An exposed stretch of beta sheet is an awkward thing to grip. Its greasy side chains lie among charged ones, and any polar group that a binder covers needs a new partner to replace the water it loses. That is the problem posed by the strands and neighboring loops of this site on a DUF3887 domain-containing protein from Deinococcus.

The target sequence: MRSAVRLLALLMLAAPLASAQVQIPATPPPKAAPAPASAPVAGEMALARGRQLVQWFYAQQLEPVWAAFLPSARQDFANDLAAFQSYRAAGIQNYGRETSLISERVLEDSGVQYYLRTARFERGPDVAWTLVFGLNAQGQVVQFGILNAGPVSDGPST

The starting minibinder, 77 residues long: MNESFREFVEKMAEILKNHFGYDMTDEEMEEFLDYVDENGISLKMLLIFLQWLGENELEVDNYGSFMSHFKKFLREQ

Modelled complex:
């Protein structure tokens, strides 16, 4: 039920970039846990993992994103990668690429690290959107969502 | 209740103001925080609630309607 409605909240389409490209940061490749001694920095690991997932999501490299999804996240797309791919394709067409990053946070609750990325996009309503990746300790996605953050300040060029 | 959870509730209040037009007061926010703490409401649940609000295009005018929607949402879980 909720997965179908969430898909509807994001779907719109159309065309070209004026000047914005999504920068794919040159992040270090993710590795098998580099050391148990970095356990006290779980929030930083979640930040890096969330950025990696966003990078893949924005680049439409959806197979690794899907591989990171646990069943709880996959059921939002009827356990169907094609549905997830269609969801992302519609998002690109409706909203285009990210044009400005407003905020980026990792919030912890009940053992889950929630990576939150609030940004504006090329097209669609003049609102910001918050992408959410809820991550377990292994960097797997237990929850995915995109929230309409409403009209927010996009800087001094009002 | 930790600072991460409070920070998310502050973000939720921004969304309520910006998207729904309801400007939650500090007193209402503290009352909501007490409610969620007393009832063990998770951040995951708040995320689902915010999506549910938007998807159902529900009207949020004040704290009363906000809490009425939230309690209805919780019953339907």
């Amino acid at each position: 039920m909720r997965s179908a409605v969430r898909l509807l909240a994001l779907l719109m389409l159309a065309a070209p970039l004026a000047s914005a490209q999504v920068q794919i940061p040159a992040t270090p490749p993710p590795k098998a846990a580099p050391a148990p001694a970095s356990a006290p920095v779980a929030g930083e690991m979640a930040l890096a993992r969330g950025r990696q997932l966003v990078q893949w999501f924005y680049a439409q490299q959806l197979e690794p994103v899907w591989a990171a999804f646990l069943p709880s996240a996959r059921q939002d797309f009827a356990n169907d990668l094609a549905a997830f791919q269609s969801y992302r394709a519609a998002g690109i067409q409706n909203y285009g690429r990210e044009t400005s990053l407003i905020s980026e946070r990792v919030l912890e609750d009940s053992g889950v690290q929630y990576y939150l990325r609030t940004a504006r996009f090329e097209r669609g309503p003049d609102v910001a959107w918050t992408l959410v990746f809820g991550l377990n300790a292994q960097g797997q996605v237990v929850q995915f969502g995109i929230l309409n953050a409403g009209p927010v300040s996009d800087g001094p060029s009002t | 209740m930790n600072e991460s959870f409070r920070e998310f509730v502050e973000k939720m209040a921004e969304i309520l103001k910006n998207h729904f037009g309801y400007d939650m007061t500090d007193e209402e926010m503290e009352e909501f925080l007490d409610y969620v703490d007393e009832n063990g409401i998770s951040l995951k649940m708040l995320l689902i609630f915010l999506q549910w609000l938007g998807e159902n295009e529900l009207e949020v005018d004040n704290y009363g309607s906000f809490m009425s929607h939230f309690k209805k949402f919780l019953r339907e879980q």

Every structure and outcome here is computed, and no binding has been measured. The starting binder meets the target through helices 1 and 3. Each variant is made from the incumbent, the best design so far, and ranked against it. All substitutions are in the binder, and target residues are identified as such.

Q: What happens when Lys44Glu reverses a charge on helix 3?

A: The variant ranks far worse. Lys44 rests against the target's Gln143, and with glutamate there the binder can no longer be placed reliably. A negative charge may be unwelcome on a face that includes the target's Asp109, though that is only an inference.

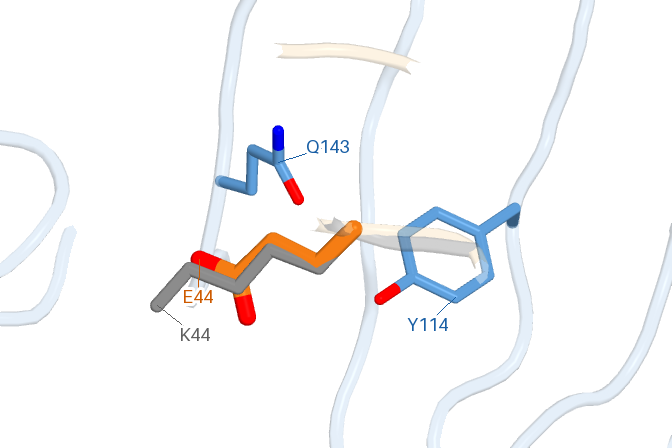
Lys44Glu overlaid on the earlier pose, with the old side chain gray, the new one orange, and target Tyr114 and Gln143 blue. Throughout, dashed lines are the polar contacts of just the one model drawn; the discussion ignores those that don't recur across predictions.

Q: How does Ile15Val, on helix 1, compare?

A: It ranks far worse. Ile15 sits against the target's Ala149, while the valine version has no dependable docking position. Valine is just one carbon smaller, which suggests that reach or helix packing matters here.

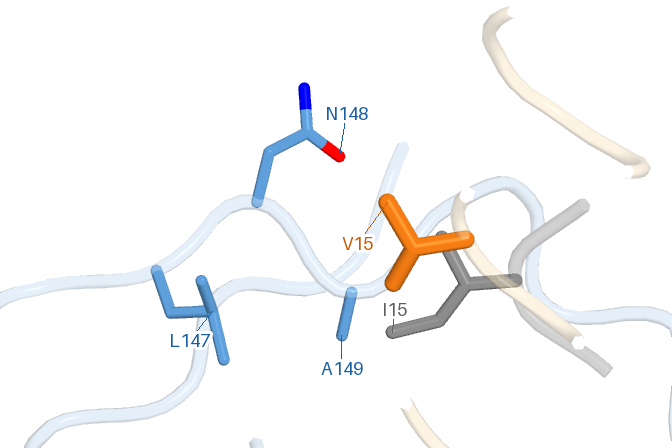
Ile15Val with target Leu147, Asn148 and Ala149.

Q: What about Leu50Lys, Phe73Ile and Gln77Ile together?

A: The trio ranks far worse, and its placement is uncertain. Leu50, on helix 3, lies against the target's Leu147, so lysine brings charge to a greasy contact. Phe73 on helix 4 has no consistent target partner, and the terminal Gln77 only grazes target Arg2. Lysine is the natural suspect, but losing Phe73 could also disturb the binder's fold.

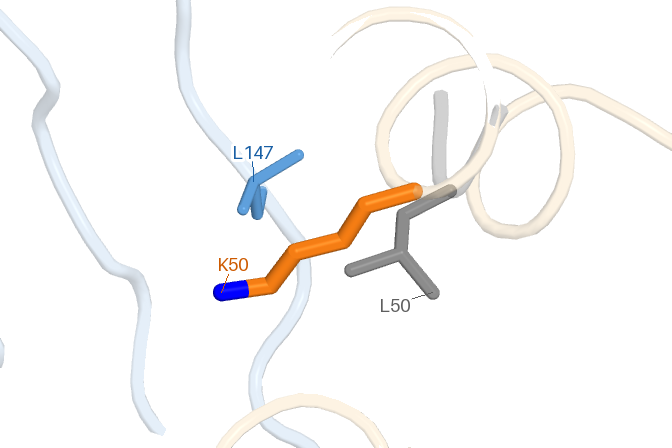
Leu50Lys overlaid on the earlier pose, with target Leu147.

Q: Where does Phe5Ile land?

A: It ranks far better and becomes the incumbent. Old and new side chains alike, early in helix 1, lean on the target's Asp109. The gains come elsewhere: Asn2 hydrogen bonds to that aspartate, Leu43 meets target Leu107, and Glu55 reaches target Leu7. Removing the bulky ring plausibly lets the binder settle more closely onto the strand.

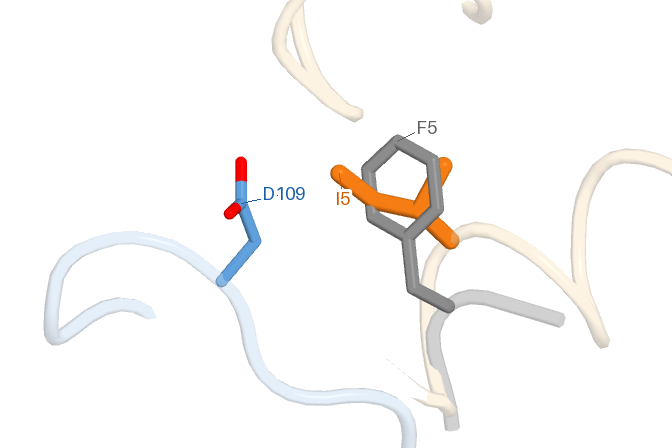
Phe5Ile with target Asp109.

Q: What comes of combining Asn2Leu, Leu47Ser and Gln77Leu?

A: This variant ranks far worse, with no trustworthy arrangement of the chains. In the opening loop, Asn2 hydrogen bonds to the target's Asp109 and Glu108 backbone, which a leucine side chain cannot do. On helix 3, Leu47 covers target Tyr114 and Val132, a poor job for small, polar serine. Gln77 merely brushes target Pro25 and Thr27, so the other two substitutions seem likelier causes.

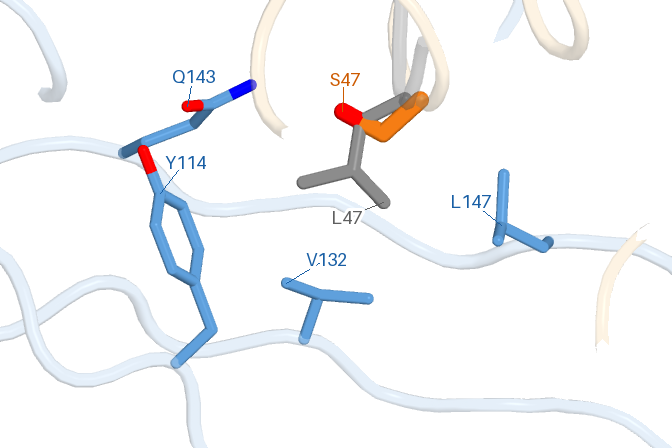
Leu47Ser overlaid on the earlier pose, with target Tyr114, Val132, Gln143 and Leu147.

Q: How does helix 1 respond to Glu7Leu, Phe8Tyr and Lys11Arg?

A: The design ranks far worse. The binder's new Leu7 still touches target Leu107 but cannot keep glutamate's salt bridge to target Arg105. Tyr8 retains target Leu107 while losing target Leu116, and Arg11 gives up lysine's contact with target Arg105. The binder also moves, taking Leu50 off target Leu147. No single substitution can be assigned the blame.

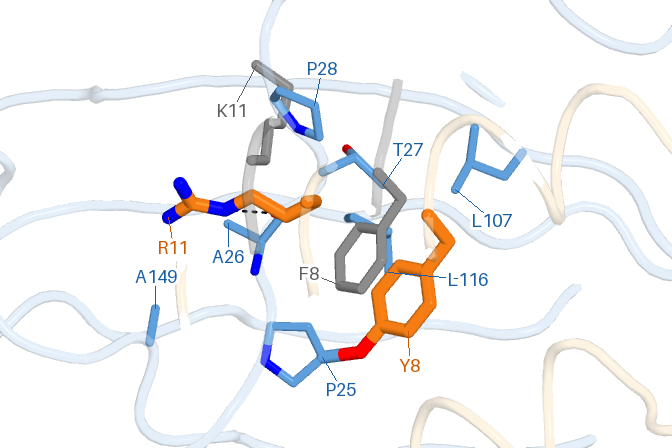
Lys11Arg and Phe8Tyr, with target residues including Leu107, Leu116 and Ala149.

Q: And Gln51Thr with Gln77Met?

A: The pair ranks worse. Gln51, on helix 3, lies against the target's Leu7 and Leu147, whereas the shorter threonine only skims the latter. Met77 loses the tail's faint contacts, and the binder shifts. Reduced reach at position 51 is a reasonable explanation, though it is not tested alone.

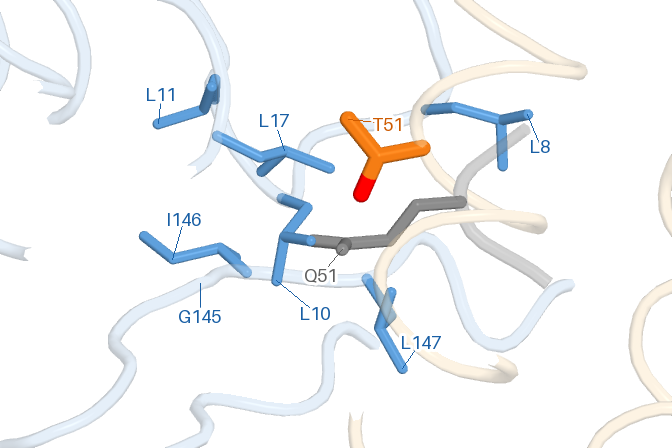
Gln51Thr with target residues including Gly145, Ile146 and Leu147.

Q: What does an added hydroxyl do in Phe20Tyr?

A: The variant ranks better and takes over as incumbent. Phe20, on helix 1, has no lasting contact with the target, while Tyr20 just reaches the target's Asn148 in an altered pose. A polar ring tip may suit that amide, but so light a touch explains little.

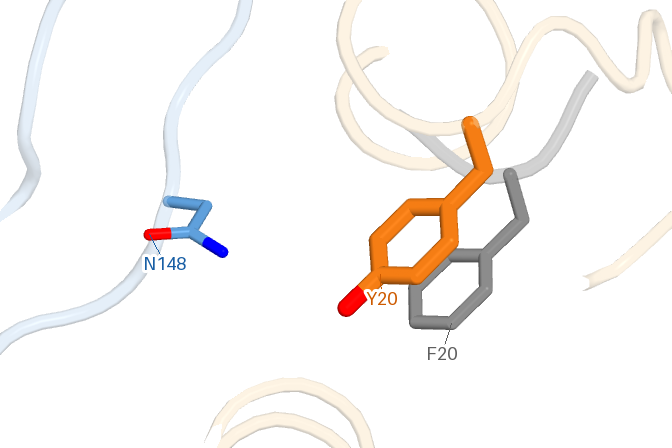
Phe20Tyr with target Asn148.

Q: What if Lys44Gly removes a side chain altogether?

A: It ranks about the same and is not kept. Lysine's contact with target Gln143 gives way to hydrogen bonds from the Gly44 backbone to target Tyr114 and Gln143 as the binder repositions. Apparently this position does not need a positive charge.

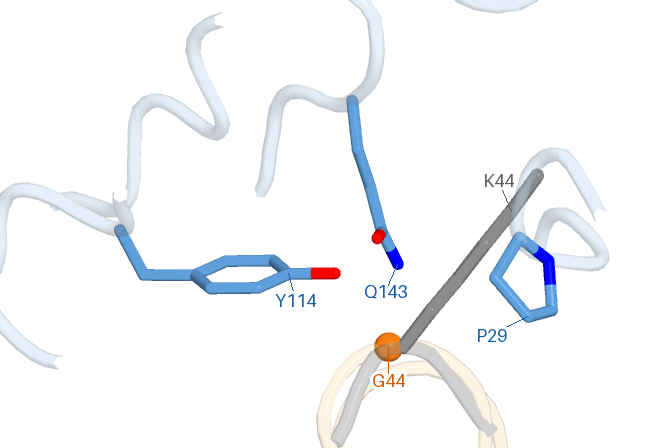
Lys44Gly with the old binder overlaid on the new pose, showing target Pro29, Tyr114 and Gln143.

Q: How does Lys44Gly fare alongside Lys11Ile and Ile48Lys?

A: The combination ranks better, and all three enter the incumbent. Gly44 again bonds through its backbone to target Tyr114 and Gln143. Lys11 had been touching target Leu116 and hydrogen bonding to target Thr118, whereas Ile11 leans on target Arg105. Position 48, on helix 3, only grazes target Gln143 either way, and a change of pose brings Glu57 to target Arg6. Since glycine alone is neutral, the gain presumably needs at least one of its companions.

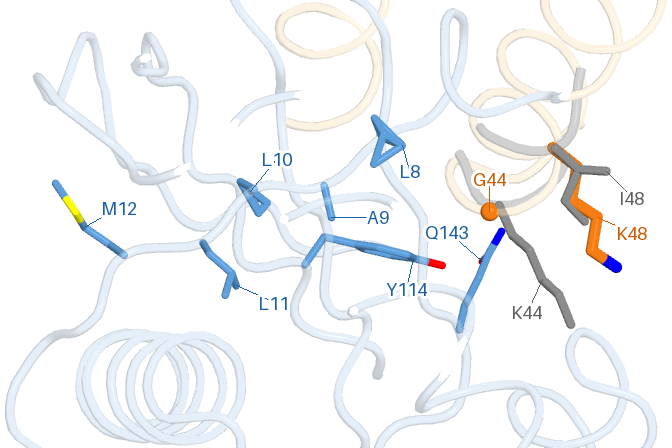
Lys44Gly and Ile48Lys, with target residues including Tyr114 and Gln143.

Q: What is the effect of Leu43Ser on helix 3?

A: It ranks far worse. Leu43 nestles among the target's Leu107, Asp109 and Tyr114. Serine keeps the backbone hydrogen bond to that aspartate and even bonds to it through its side chain, but abandons the leucine and tyrosine. The binder slides, and Asn2 and Ser4 lose contacts with the strand. New contacts from Phe8, Leu47 and Gln51 seem unable to replace this hydrophobic anchor.

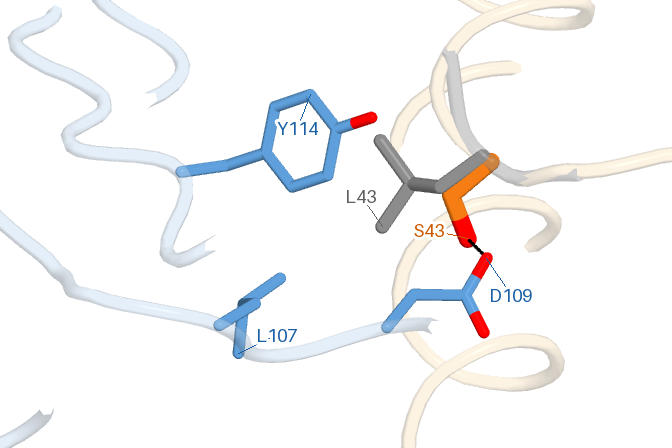
Leu43Ser with target Leu107, Asp109 and Tyr114.

Q: Does Glu57Arg, in the loop after helix 3, change the ranking?

A: It comes out about level, so the incumbent stays. Glu57 rests on the target's Arg6, while arginine finds no regular partner. That contact appears to be worth little.

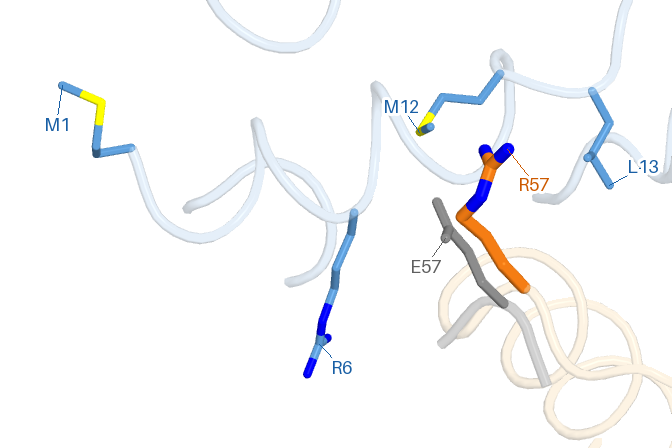
Glu57Arg with target Met1, Arg6, Met12 and Leu13.

Q: What about a larger ring on helix 1, His19Tyr?

A: The rank is essentially unchanged, and histidine remains. His19 sits against the target's Asn148, which tyrosine only brushes once the binder moves. The position seems to tolerate either ring.

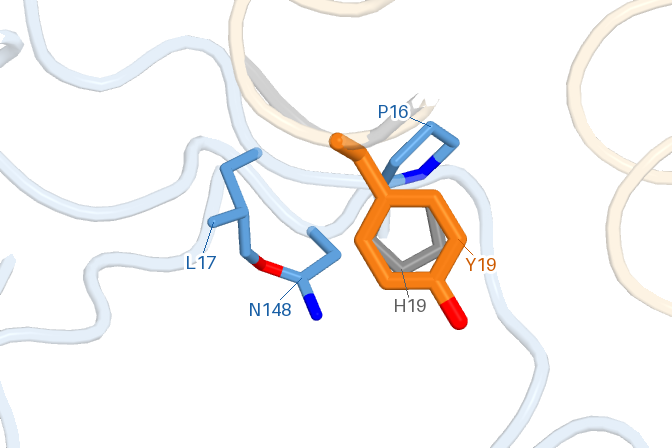
His19Tyr with the old binder overlaid on the new pose, showing target Pro16, Leu17 and Asn148.

Q: How do Asn2Lys, Ser4Leu and His19Met do as a set?

A: They rank far worse. Lys2 forms a salt bridge with target Asp109 in place of asparagine's hydrogen bonds. Leu4, on helix 1, still touches target Glu108 but loses serine's bond to its backbone and the contact with target Leu107. Met19 lies against target Asn148 and Gly150 in the shifted pose. Leaving the strand's backbone without its partners is a plausible cost, though the three effects cannot be separated.

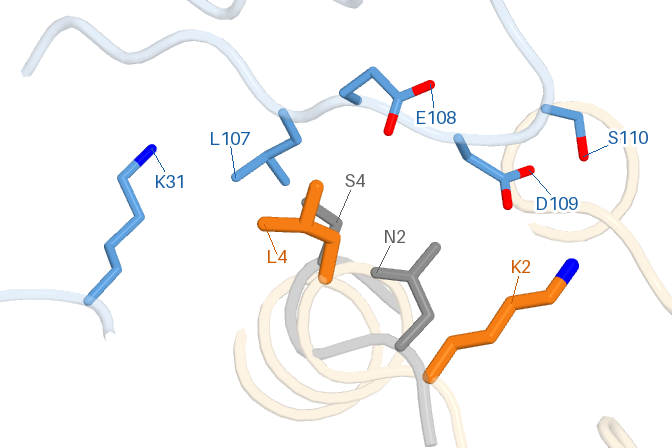
Ser4Leu and Asn2Lys, with target residues including Leu107, Glu108 and Asp109.

Q: What happens when His19Tyr is paired with Glu57His?

A: The result is roughly a tie, and neither is carried forward. This time Tyr19 keeps the contact with target Asn148, while His57 trades target Arg6 for a glancing touch on target Ala4. Both positions again look permissive.

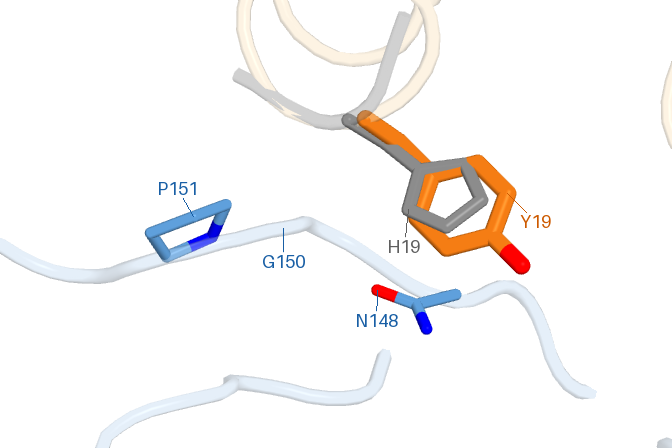
His19Tyr with target Asn148, Gly150 and Pro151.

Q: Where do Asn18Asp and Gly44Ser leave the design?

A: It ranks better, making this the incumbent. Ser44 loses glycine's bond to target Tyr114 but engages target Gln143 through both backbone and side chain. On helix 1, Asn18 had rested on target Gly150 and Pro151, whereas Asp18 lightly touches target Val127. As the binder resettles, Ile5 leaves target Asp109, Ile15 gains target Asn148, and His19 meets target Val127 and bonds to the backbone of target Ala128. Either substitution could be behind this new fit against the loops.

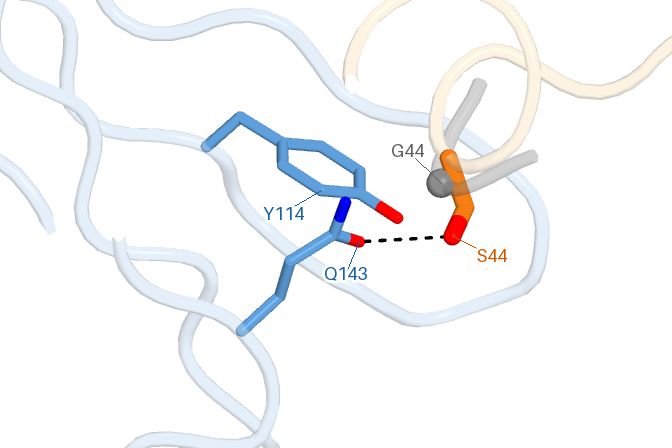
Gly44Ser with target Tyr114 and Gln143.

Q: What does shortening an acid, Glu7Asp, do?

A: The variant ranks about the same, and glutamate is retained. Aspartate preserves the salt bridge to target Arg105 but loses target Leu107, and Ile11 slips off the arginine. The charge pair probably matters more than the side chain's length.

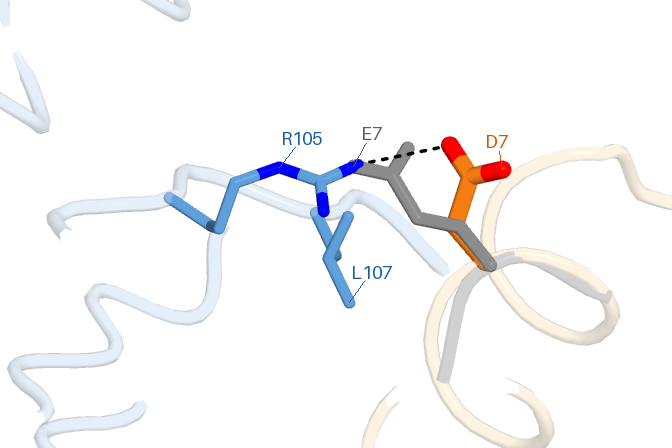
Glu7Asp with target Arg105 and Leu107.

Q: How does Gly54Glu, late in helix 3, turn out?

A: It ranks worse. Gly54 skims the target loop from Asn148 to Pro151, while glutamate grazes only the asparagine. Tyr20 loses its contact with that residue, Leu50 loses its backbone hydrogen bond to it, and Glu57 leaves target Pro151. Although Ile5 regains target Asp109, the added side chain likely holds the helix away from the loop.

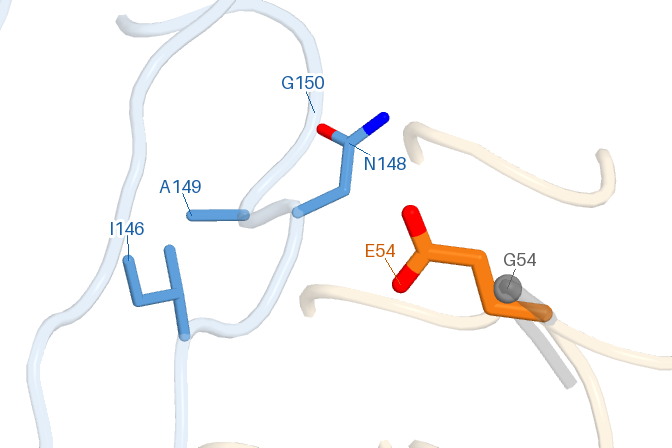
Gly54Glu with target Ile146, Asn148, Ala149 and Gly150.

Q: What does Glu57Arg do in the current incumbent?

A: It ranks about level and is left out. Either side chain lies against the target's Pro151. Glu55 gains a salt bridge with target Arg6, while His19 and Leu50 lose hydrogen bonds to target Asn148, changes that may offset each other.

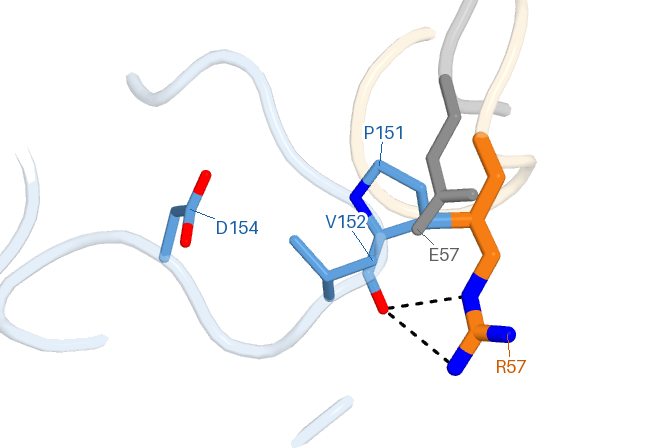
Glu57Arg with target Pro151, Val152 and Asp154.

The best design overall carries Phe5Ile, Lys11Ile, Asn18Asp, Phe20Tyr, Lys44Ser and Ile48Lys. It ranks far better than the start, and its interface is predicted with confidence.

Its sequence: MNESIREFVEIMAEILKDHYGYDMTDEEMEEFLDYVDENGISLSMLLKFLQWLGENELEVDNYGSFMSHFKKFLREQ

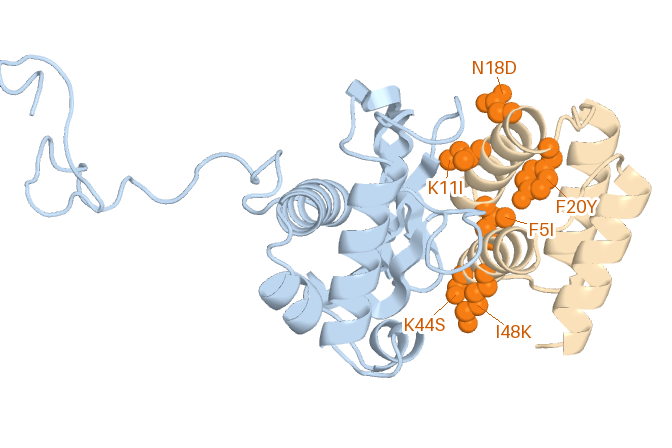
The final complex, with the target pale blue, the binder pale orange, and side chains that differ from the start as orange spheres.

Against this target, the predictions favor a hydrophobic center supplied by helices 1 and 3. The binder's Phe8, Leu43 and Leu47 cover the target's Leu107, Tyr114, Leu116 and Val132, while Ile15 and Leu50 meet target Leu147. Single substitutions make the clearest case for full-sized aliphatic side chains at binder positions 15 and 43, for isoleucine over phenylalanine at 5, and for tyrosine over phenylalanine at 20.

Around that center, they favor well-placed polar groups: Asn2 and Ser4 along the target strand at Glu108 and Asp109, an acid at position 7 facing target Arg105, and a residue such as serine at 44 that can hydrogen bond to target Gln143. Glycine at 54 appears to leave room for backbone pairing with the target's Asn148 and Ala149, while binder positions 19 and 57 allow some choice. The changes to avoid are glutamate at 44 or 54, smaller or polar residues in the hydrophobic center, and probably anything that strips the hydrogen bonds from the binder's N-terminus.